# Fitting a minibinder to a viral tail protein

This site on a tail protein from a viral metagenome poses a problem of mixed chemistry. Its helices and loops present oily side chains right beside charged ones, and a binder must shield the former from water without burying the latter unpaired.

Target sequence: MAALDLVAEYVPFLRQLKDSGVKRVEFSGAGATLTEIAAAGASGTRIIITGGRMSANGADVVDIVSGASTVKDTLYFAGADTVSLPAGLEMTLDEAMSFDKTGAAVVIRGWVDYVTITDGQPLGIIGLAGRM

Starting binder, 68 residues: QRFTVKDGIYQLESIRAYEDKDGNELADLVFYKIVDGEPRADTYFSIELGDDEEEIEELMLEAMEKNL

Every structure and binding effect here is a computational prediction, not a measurement. Each variant is built on, and compared with, the best design so far, called the incumbent. Target residues are labelled as such; all others are the binder's.

## 1. S14V+E25D+I56L

Q: Could S14V+E25D+I56L give the binder a tighter hold?

A: No, the predicted hold stays similar, and the starting design remains the incumbent. In the second strand, V14 reaches target Y10 and F13 and forms a backbone hydrogen bond with target I126. D25 keeps the salt bridge to target K18, and L56 keeps isoleucine's partners. However, R2 and T4 lose their backbone bonds to target M1, perhaps cancelling the gains.

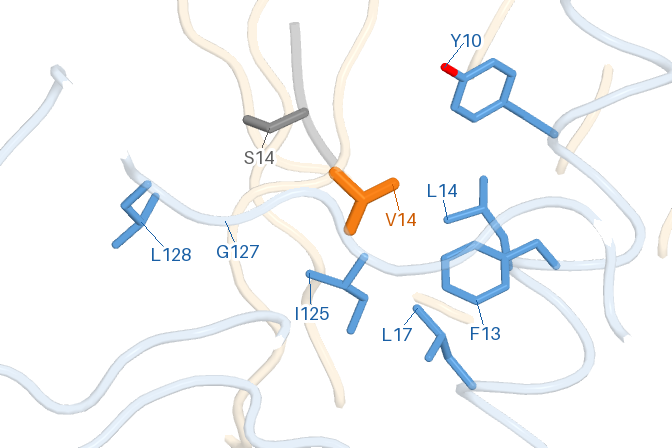
S14V near target Y10, F13 and L128, with the old side chain gray, the new one orange and target residues blue. In every panel, a dashed line is a polar contact in that particular model; the discussion ignores those that don't recur across predictions.

## 2. F3L+L49Y+D52E

Q: Should F3L+L49Y+D52E bind worse than the incumbent?

A: Yes, it is predicted to bind far worse, with no reliable bound arrangement. In the incumbent, F3 rests on target M1 and L6, loop residue L49 nestles against target L14, L17 and K18, and D52 only grazes target R15. Tyrosine may overcrowd leucine's spot, though no single substitution can be blamed.

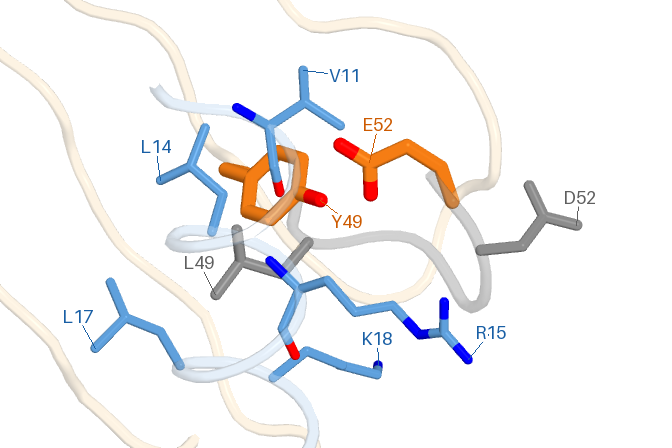
L49Y and D52E laid onto the earlier pose, near target L14, R15, L17 and K18.

## 3. F3V+E25S+D28E

Q: Does F3V+E25S+D28E improve binding?

A: Yes, predicted binding improves, making this the incumbent. In the first strand, the smaller V3 still covers target M1 and L6. S25 touches target K18 without the former salt bridge, and position 28 has no lasting contact before or after. These contacts do not explain the gain.

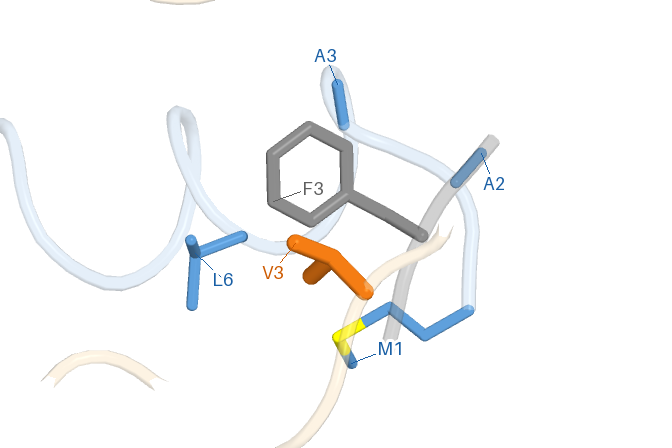
F3V beside target M1, A2, A3 and L6.

## 4. G50D

Q: What does G50D do to binding?

A: It greatly weakens predicted binding, leaving no convincing complex. G50 lies in a loop just brushing target R15 and K18, where a negative charge might seem welcome. But glycine allows backbone angles that other residues resist, and this loop may need them.

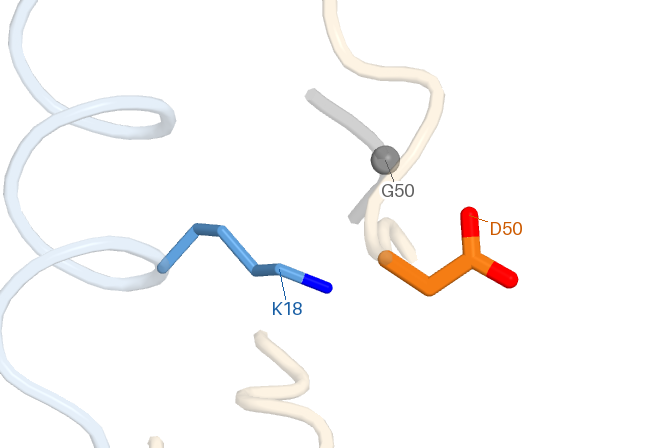
G50D laid onto the earlier pose, beside target K18.

## 5. R2Y

Q: Is R2Y bad news for binding?

A: Neither good nor bad in the prediction, so the incumbent stays. Where R2 only skims target M1, Y2 makes a backbone hydrogen bond, which needs no particular side chain. Meanwhile, D51 loses its hydrogen bond to target R15.

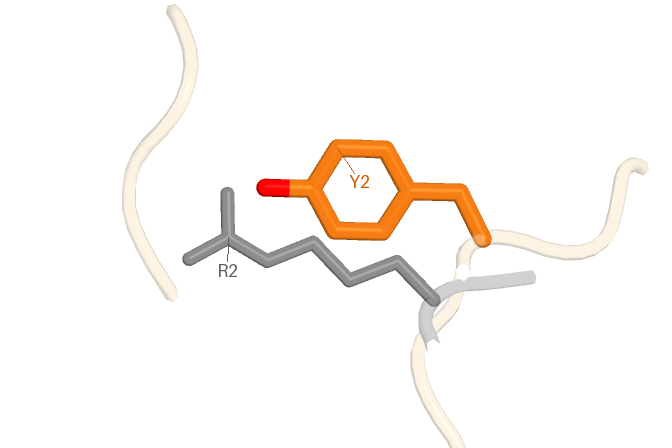
R2Y, with no target residue close enough to draw.

## 6. E53W

Q: Could E53W tighten the binder's hold?

A: No, the modelled hold is far looser, and the binder has no dependable placement. E53, on the binder's helix, lies against target V11 and R15. Tryptophan's broad, rigid rings probably fit poorly where a slim, flexible chain sat.

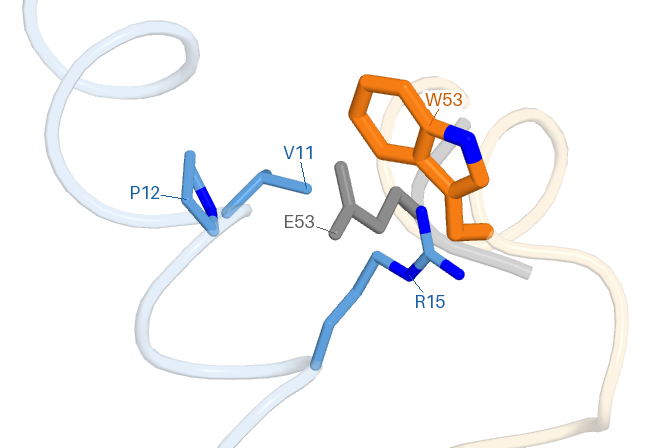
E53W near target V11, P12 and R15.

## 7. S14G+D51F

Q: Should we expect S14G+D51F to bind worse than the incumbent?

A: Yes, far worse by prediction, with no trustworthy docked structure. S14 has no stable target contact, but glycine could loosen its strand. D51 hydrogen-bonds to target R15, and phenylalanine removes a negative charge near a positive patch. Either change could be responsible.

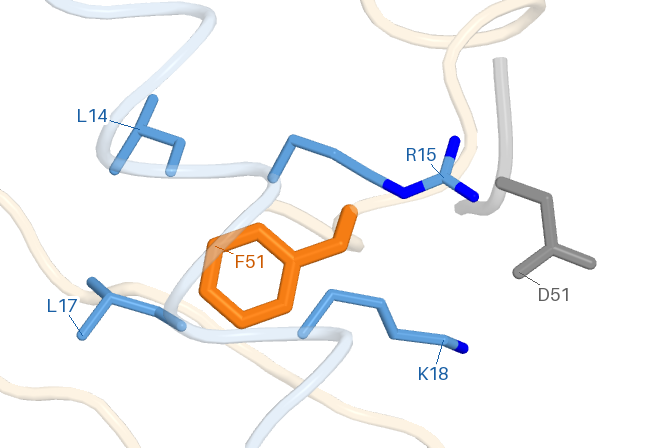
D51F laid onto the earlier pose, near target L14, R15, L17 and K18.

## 8. A17S+E19Q

Q: Does A17S+E19Q improve binding?

A: No, computed binding is much worse, and the binder's position becomes uncertain. A17 sits against target L17, while E19 scarcely reaches target V22. Serine may put an unsatisfied hydroxyl on an oily surface, although its effect is not isolated.

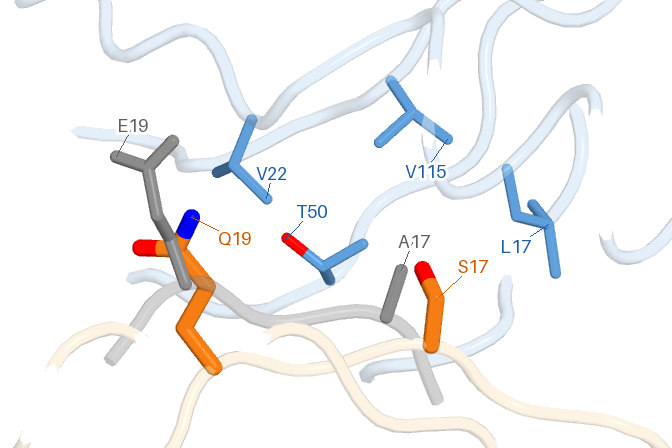
A17S and E19Q near target L17, V22, T50 and V115.

## 9. L12Y+E13M

Q: What does L12Y+E13M do to binding?

A: It sharply weakens predicted binding, and no clear binding mode emerges. L12 leans on target Y10, and E13 just grazes target L128. Tyrosine's bulk or the loss of glutamate's charge might unsettle this part of the second strand.

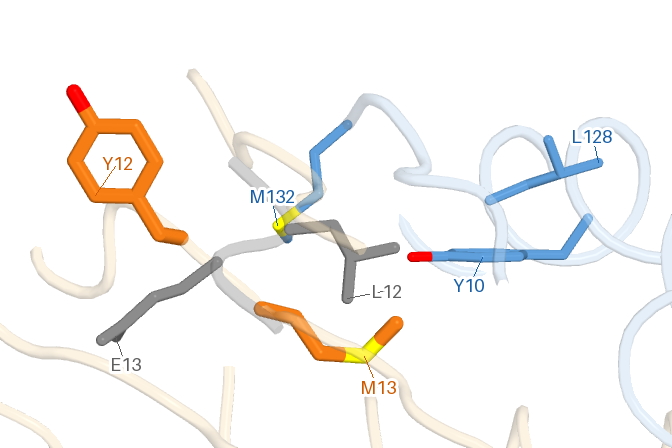
L12Y and E13M near target Y10, L128 and M132.

## 10. E28D+Y44I

Q: Is E28D+Y44I bad news for binding?

A: No, the prediction is good news, and both substitutions carry forward. Restoring aspartate at 28 gives a salt bridge to target R24, while position 44 still makes no steady contact. Elsewhere, L12 reaches target M132, and R16 pairs with target D113 but also nears the positive target R24. The new charge pairs may help, though neither substitution earns sole credit.

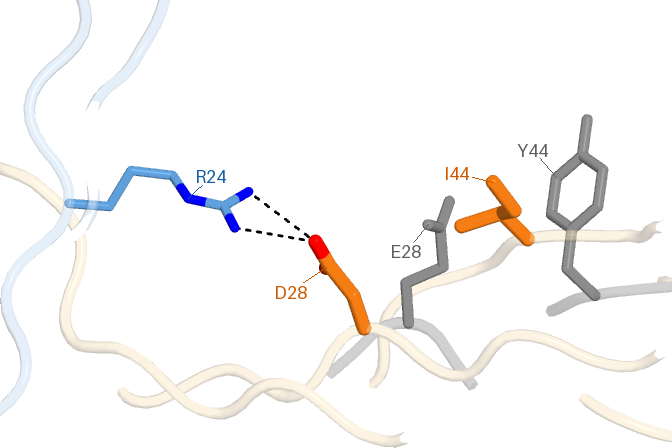
E28D and Y44I, shown with target R24.

## 11. T4F+D28Q+E57M

Q: Could T4F+D28Q+E57M give a tighter hold?

A: No, the predicted hold is looser. F4 keeps the backbone bond to target M1, and M57 touches target A8 as well as target V7. But neutral Q28 loses the bridge to target R24, and R16 parts from target D113. Those losses may outweigh the added packing.

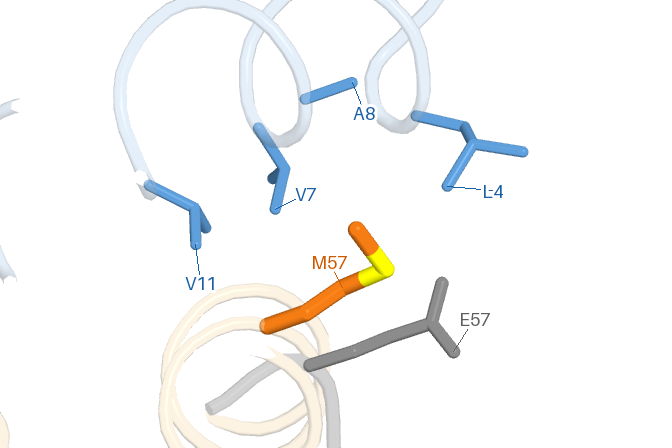
E57M near target L4, V7, A8 and V11.

## 12. Q1D+R2L

Q: Should Q1D+R2L bind worse than the incumbent?

A: Yes, it is expected to bind worse. Both positions keep their contacts with target M1, but D1 puts a negative charge beside target E9 while R2L removes a positive one. Repulsion is a plausible cause.

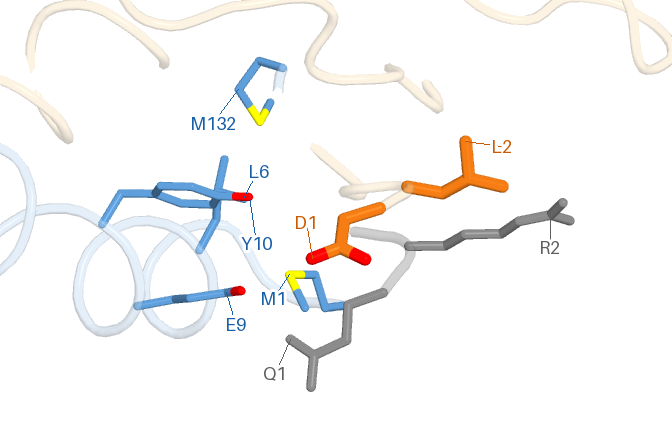
Q1D and R2L near target M1, L6, E9 and Y10.

## 13. A17P+E53M

Q: Does A17P+E53M improve binding?

A: Yes, modelled binding improves, and this variant becomes the incumbent. P17 keeps alanine's contact with target L17 and adds target V22 and T50. M53 retains target V11 and R15 and adds target P12. I15 gains packing and a backbone bond with target I125, although R16 loses its salt bridge. Both new side chains extend nonpolar contact, so either or both may help.

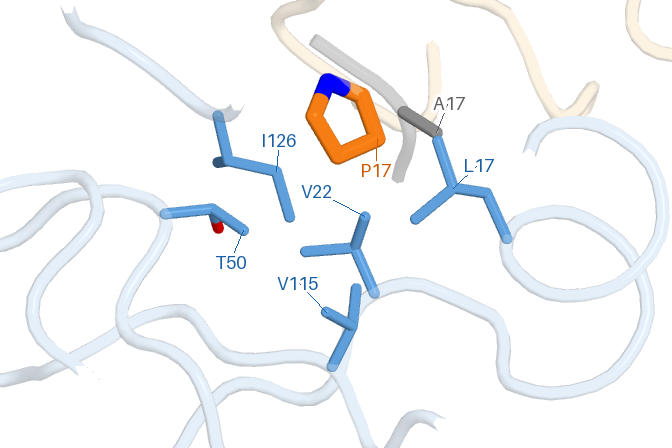
A17P among target L17, V22, T50, V115 and I126.

## 14. Q1R+L12F

Q: What does Q1R+L12F do to binding?

A: It weakens predicted binding. R1 gains packing and a salt bridge to target E9, and F12 reaches beyond target Y10 to target L6 and M132. Yet I15 loses target Y10 and I125, backbone bond included, and R16 approaches the like-charged target R53. The local gains seem to cost the strand its fit.

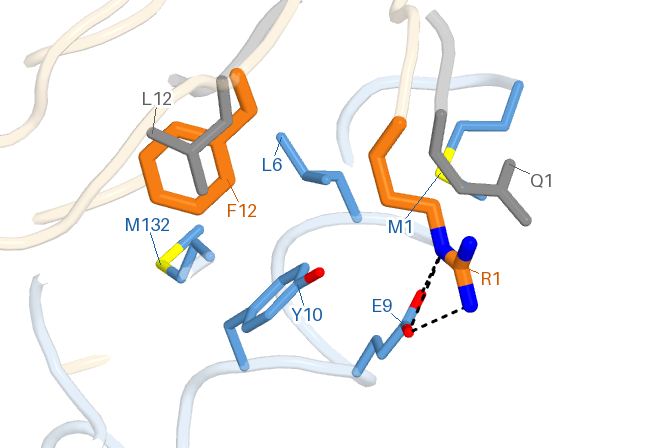
Q1R and L12F near target L6, E9, Y10 and M132, with the old binder laid onto the new pose.

## 15. D51Y+M53Q+L61Y

Q: Is D51Y+M53Q+L61Y bad news for binding?

A: Yes, very bad news for predicted binding. Y51 touches target K18 but cannot form aspartate's salt bridge. Along the helix, Q53 loses target P12, Y61 loses target V7, and E57 loses target L4. The damage may be cumulative.

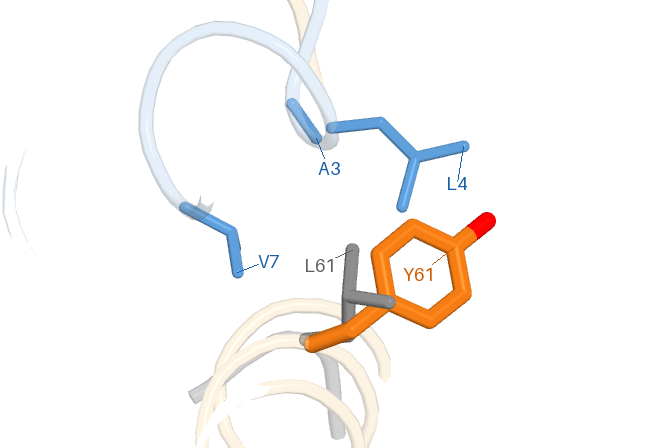
L61Y beside target A3, L4 and V7.

## 16. V3E+I15Q

Q: Could V3E+I15Q tighten the hold on the target?

A: No, the computed hold is much looser, and the binder shifts. Of valine's partners, E3 keeps only target L6, and it sits near the negative target E9. Q15 still meets target F13 and L14 but loses target Y10 and the backbone bonds to target I125 and G127. R2 and T4 also release target M1. Polar groups appear ill suited to one or both oily spots.

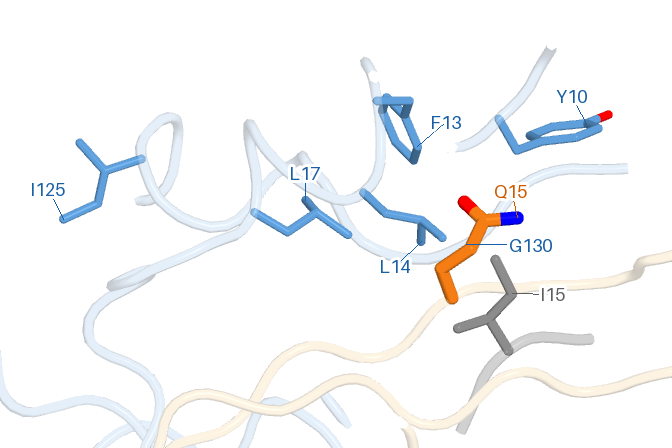
I15Q near target Y10, F13, L14 and I125.

## 17. R16L

Q: Should R16L bind worse than the incumbent?

A: No, it is predicted to bind better and becomes the incumbent. R16 merely brushes target G127, whereas L16 settles against target T50 and L128. This lone substitution owns the gain, probably because leucine covers nonpolar surface without bringing along a charge.

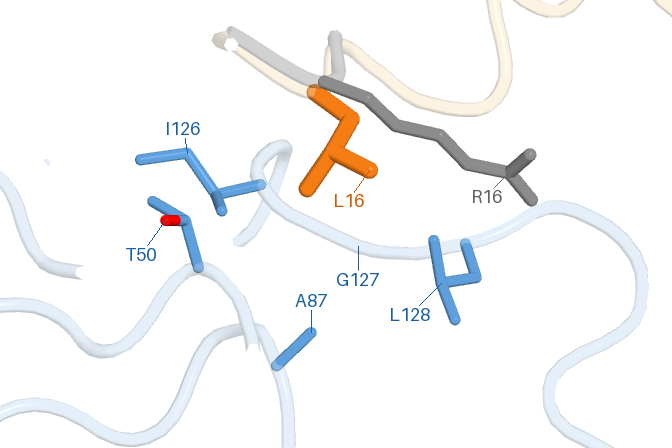
R16L near target T50, A87, G127 and L128.

## 18. Y18W+S25E+L49Q

Q: Does Y18W+S25E+L49Q improve binding?

A: No, predicted binding is far worse, with no credible bound structure. Y18 hardly contacts target V22, and the starting design accommodates glutamate at 25, beside target K18. Suspicion therefore falls on polar Q49 replacing leucine against target L14 and L17, though tryptophan's bulk could also matter.

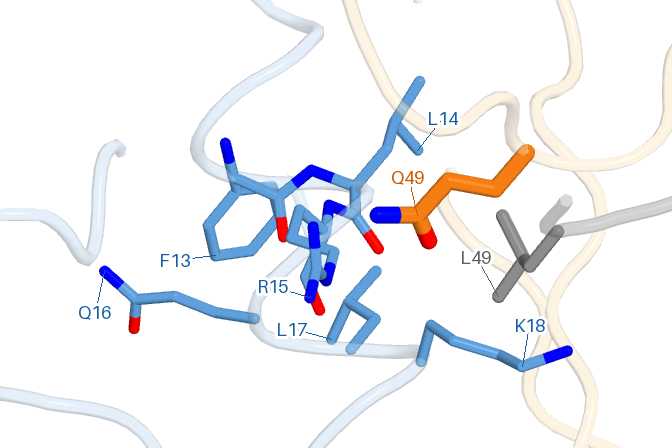
L49Q laid onto the earlier pose, near target L14, L17 and K18.

## 19. M53D+M60F

Q: What does M53D+M60F do to binding?

A: It weakens modelled binding, so the incumbent stays. D53 trades contact with target P12 for a salt bridge to target R15. F60 keeps target V7 and adds target L14, while S14 loses its hydrogen bond to target G127. The bridge may not repay the lost packing, or the larger ring may nudge the strand.

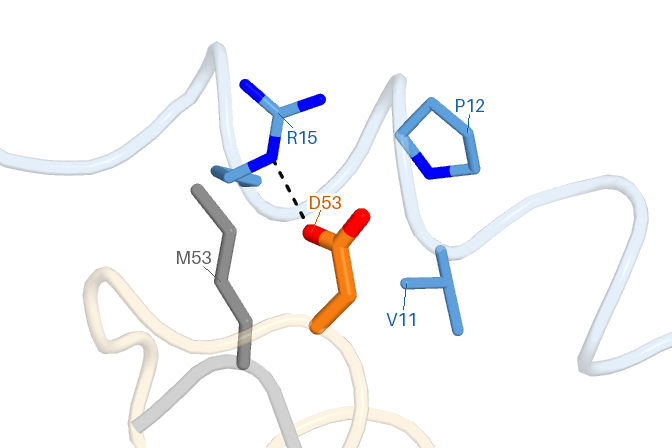
M53D beside target V11, P12 and R15.

## What this target wants

The best design is variant 17, predicted to bind far better than the start, with a confidently modelled interface. It carries F3V+R16L+A17P+E25S+Y44I+E53M.

Final sequence: QRVTVKDGIYQLESILPYEDKDGNSLADLVFYKIVDGEPRADTIFSIELGDDMEEIEELMLEAMEKNL

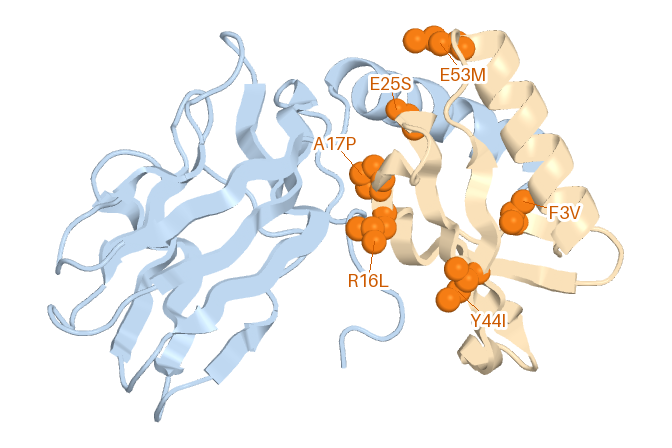
The final complex, with the target pale blue, the binder pale orange and side chains that differ from the start as orange spheres.

The predictions favor moderately sized nonpolar side chains along the binder's second strand: L12 on target Y10, I15 on target F13 and L14, L16 on target T50 and L128, and P17 on target L17 and V22. Of these, only leucine at 16 has its benefit isolated. Backbone hydrogen bonds tie I15 to target I125 and G127, and tie R2 and T4, flanking the compact V3, to target M1.

The target's helical surface is covered by L49, M53, I56, M60, L61 and M64, where aliphatic chains and flexible methionines appear to suit it. In the loop, the predictions favor keeping glycine at 50 and, less certainly, aspartate at 51 to pair with target K18.

They disfavor aspartate at 50 and tryptophan at 53. Combined substitutions also caution against polar residues at 15, 17 and 49, acids near target E9, and aromatic rings at 12, 49, 51, 60 and 61. Extra contacts alone are a poor guide, since variants can gain a salt bridge and still lose predicted binding when existing packing and backbone bonds give way.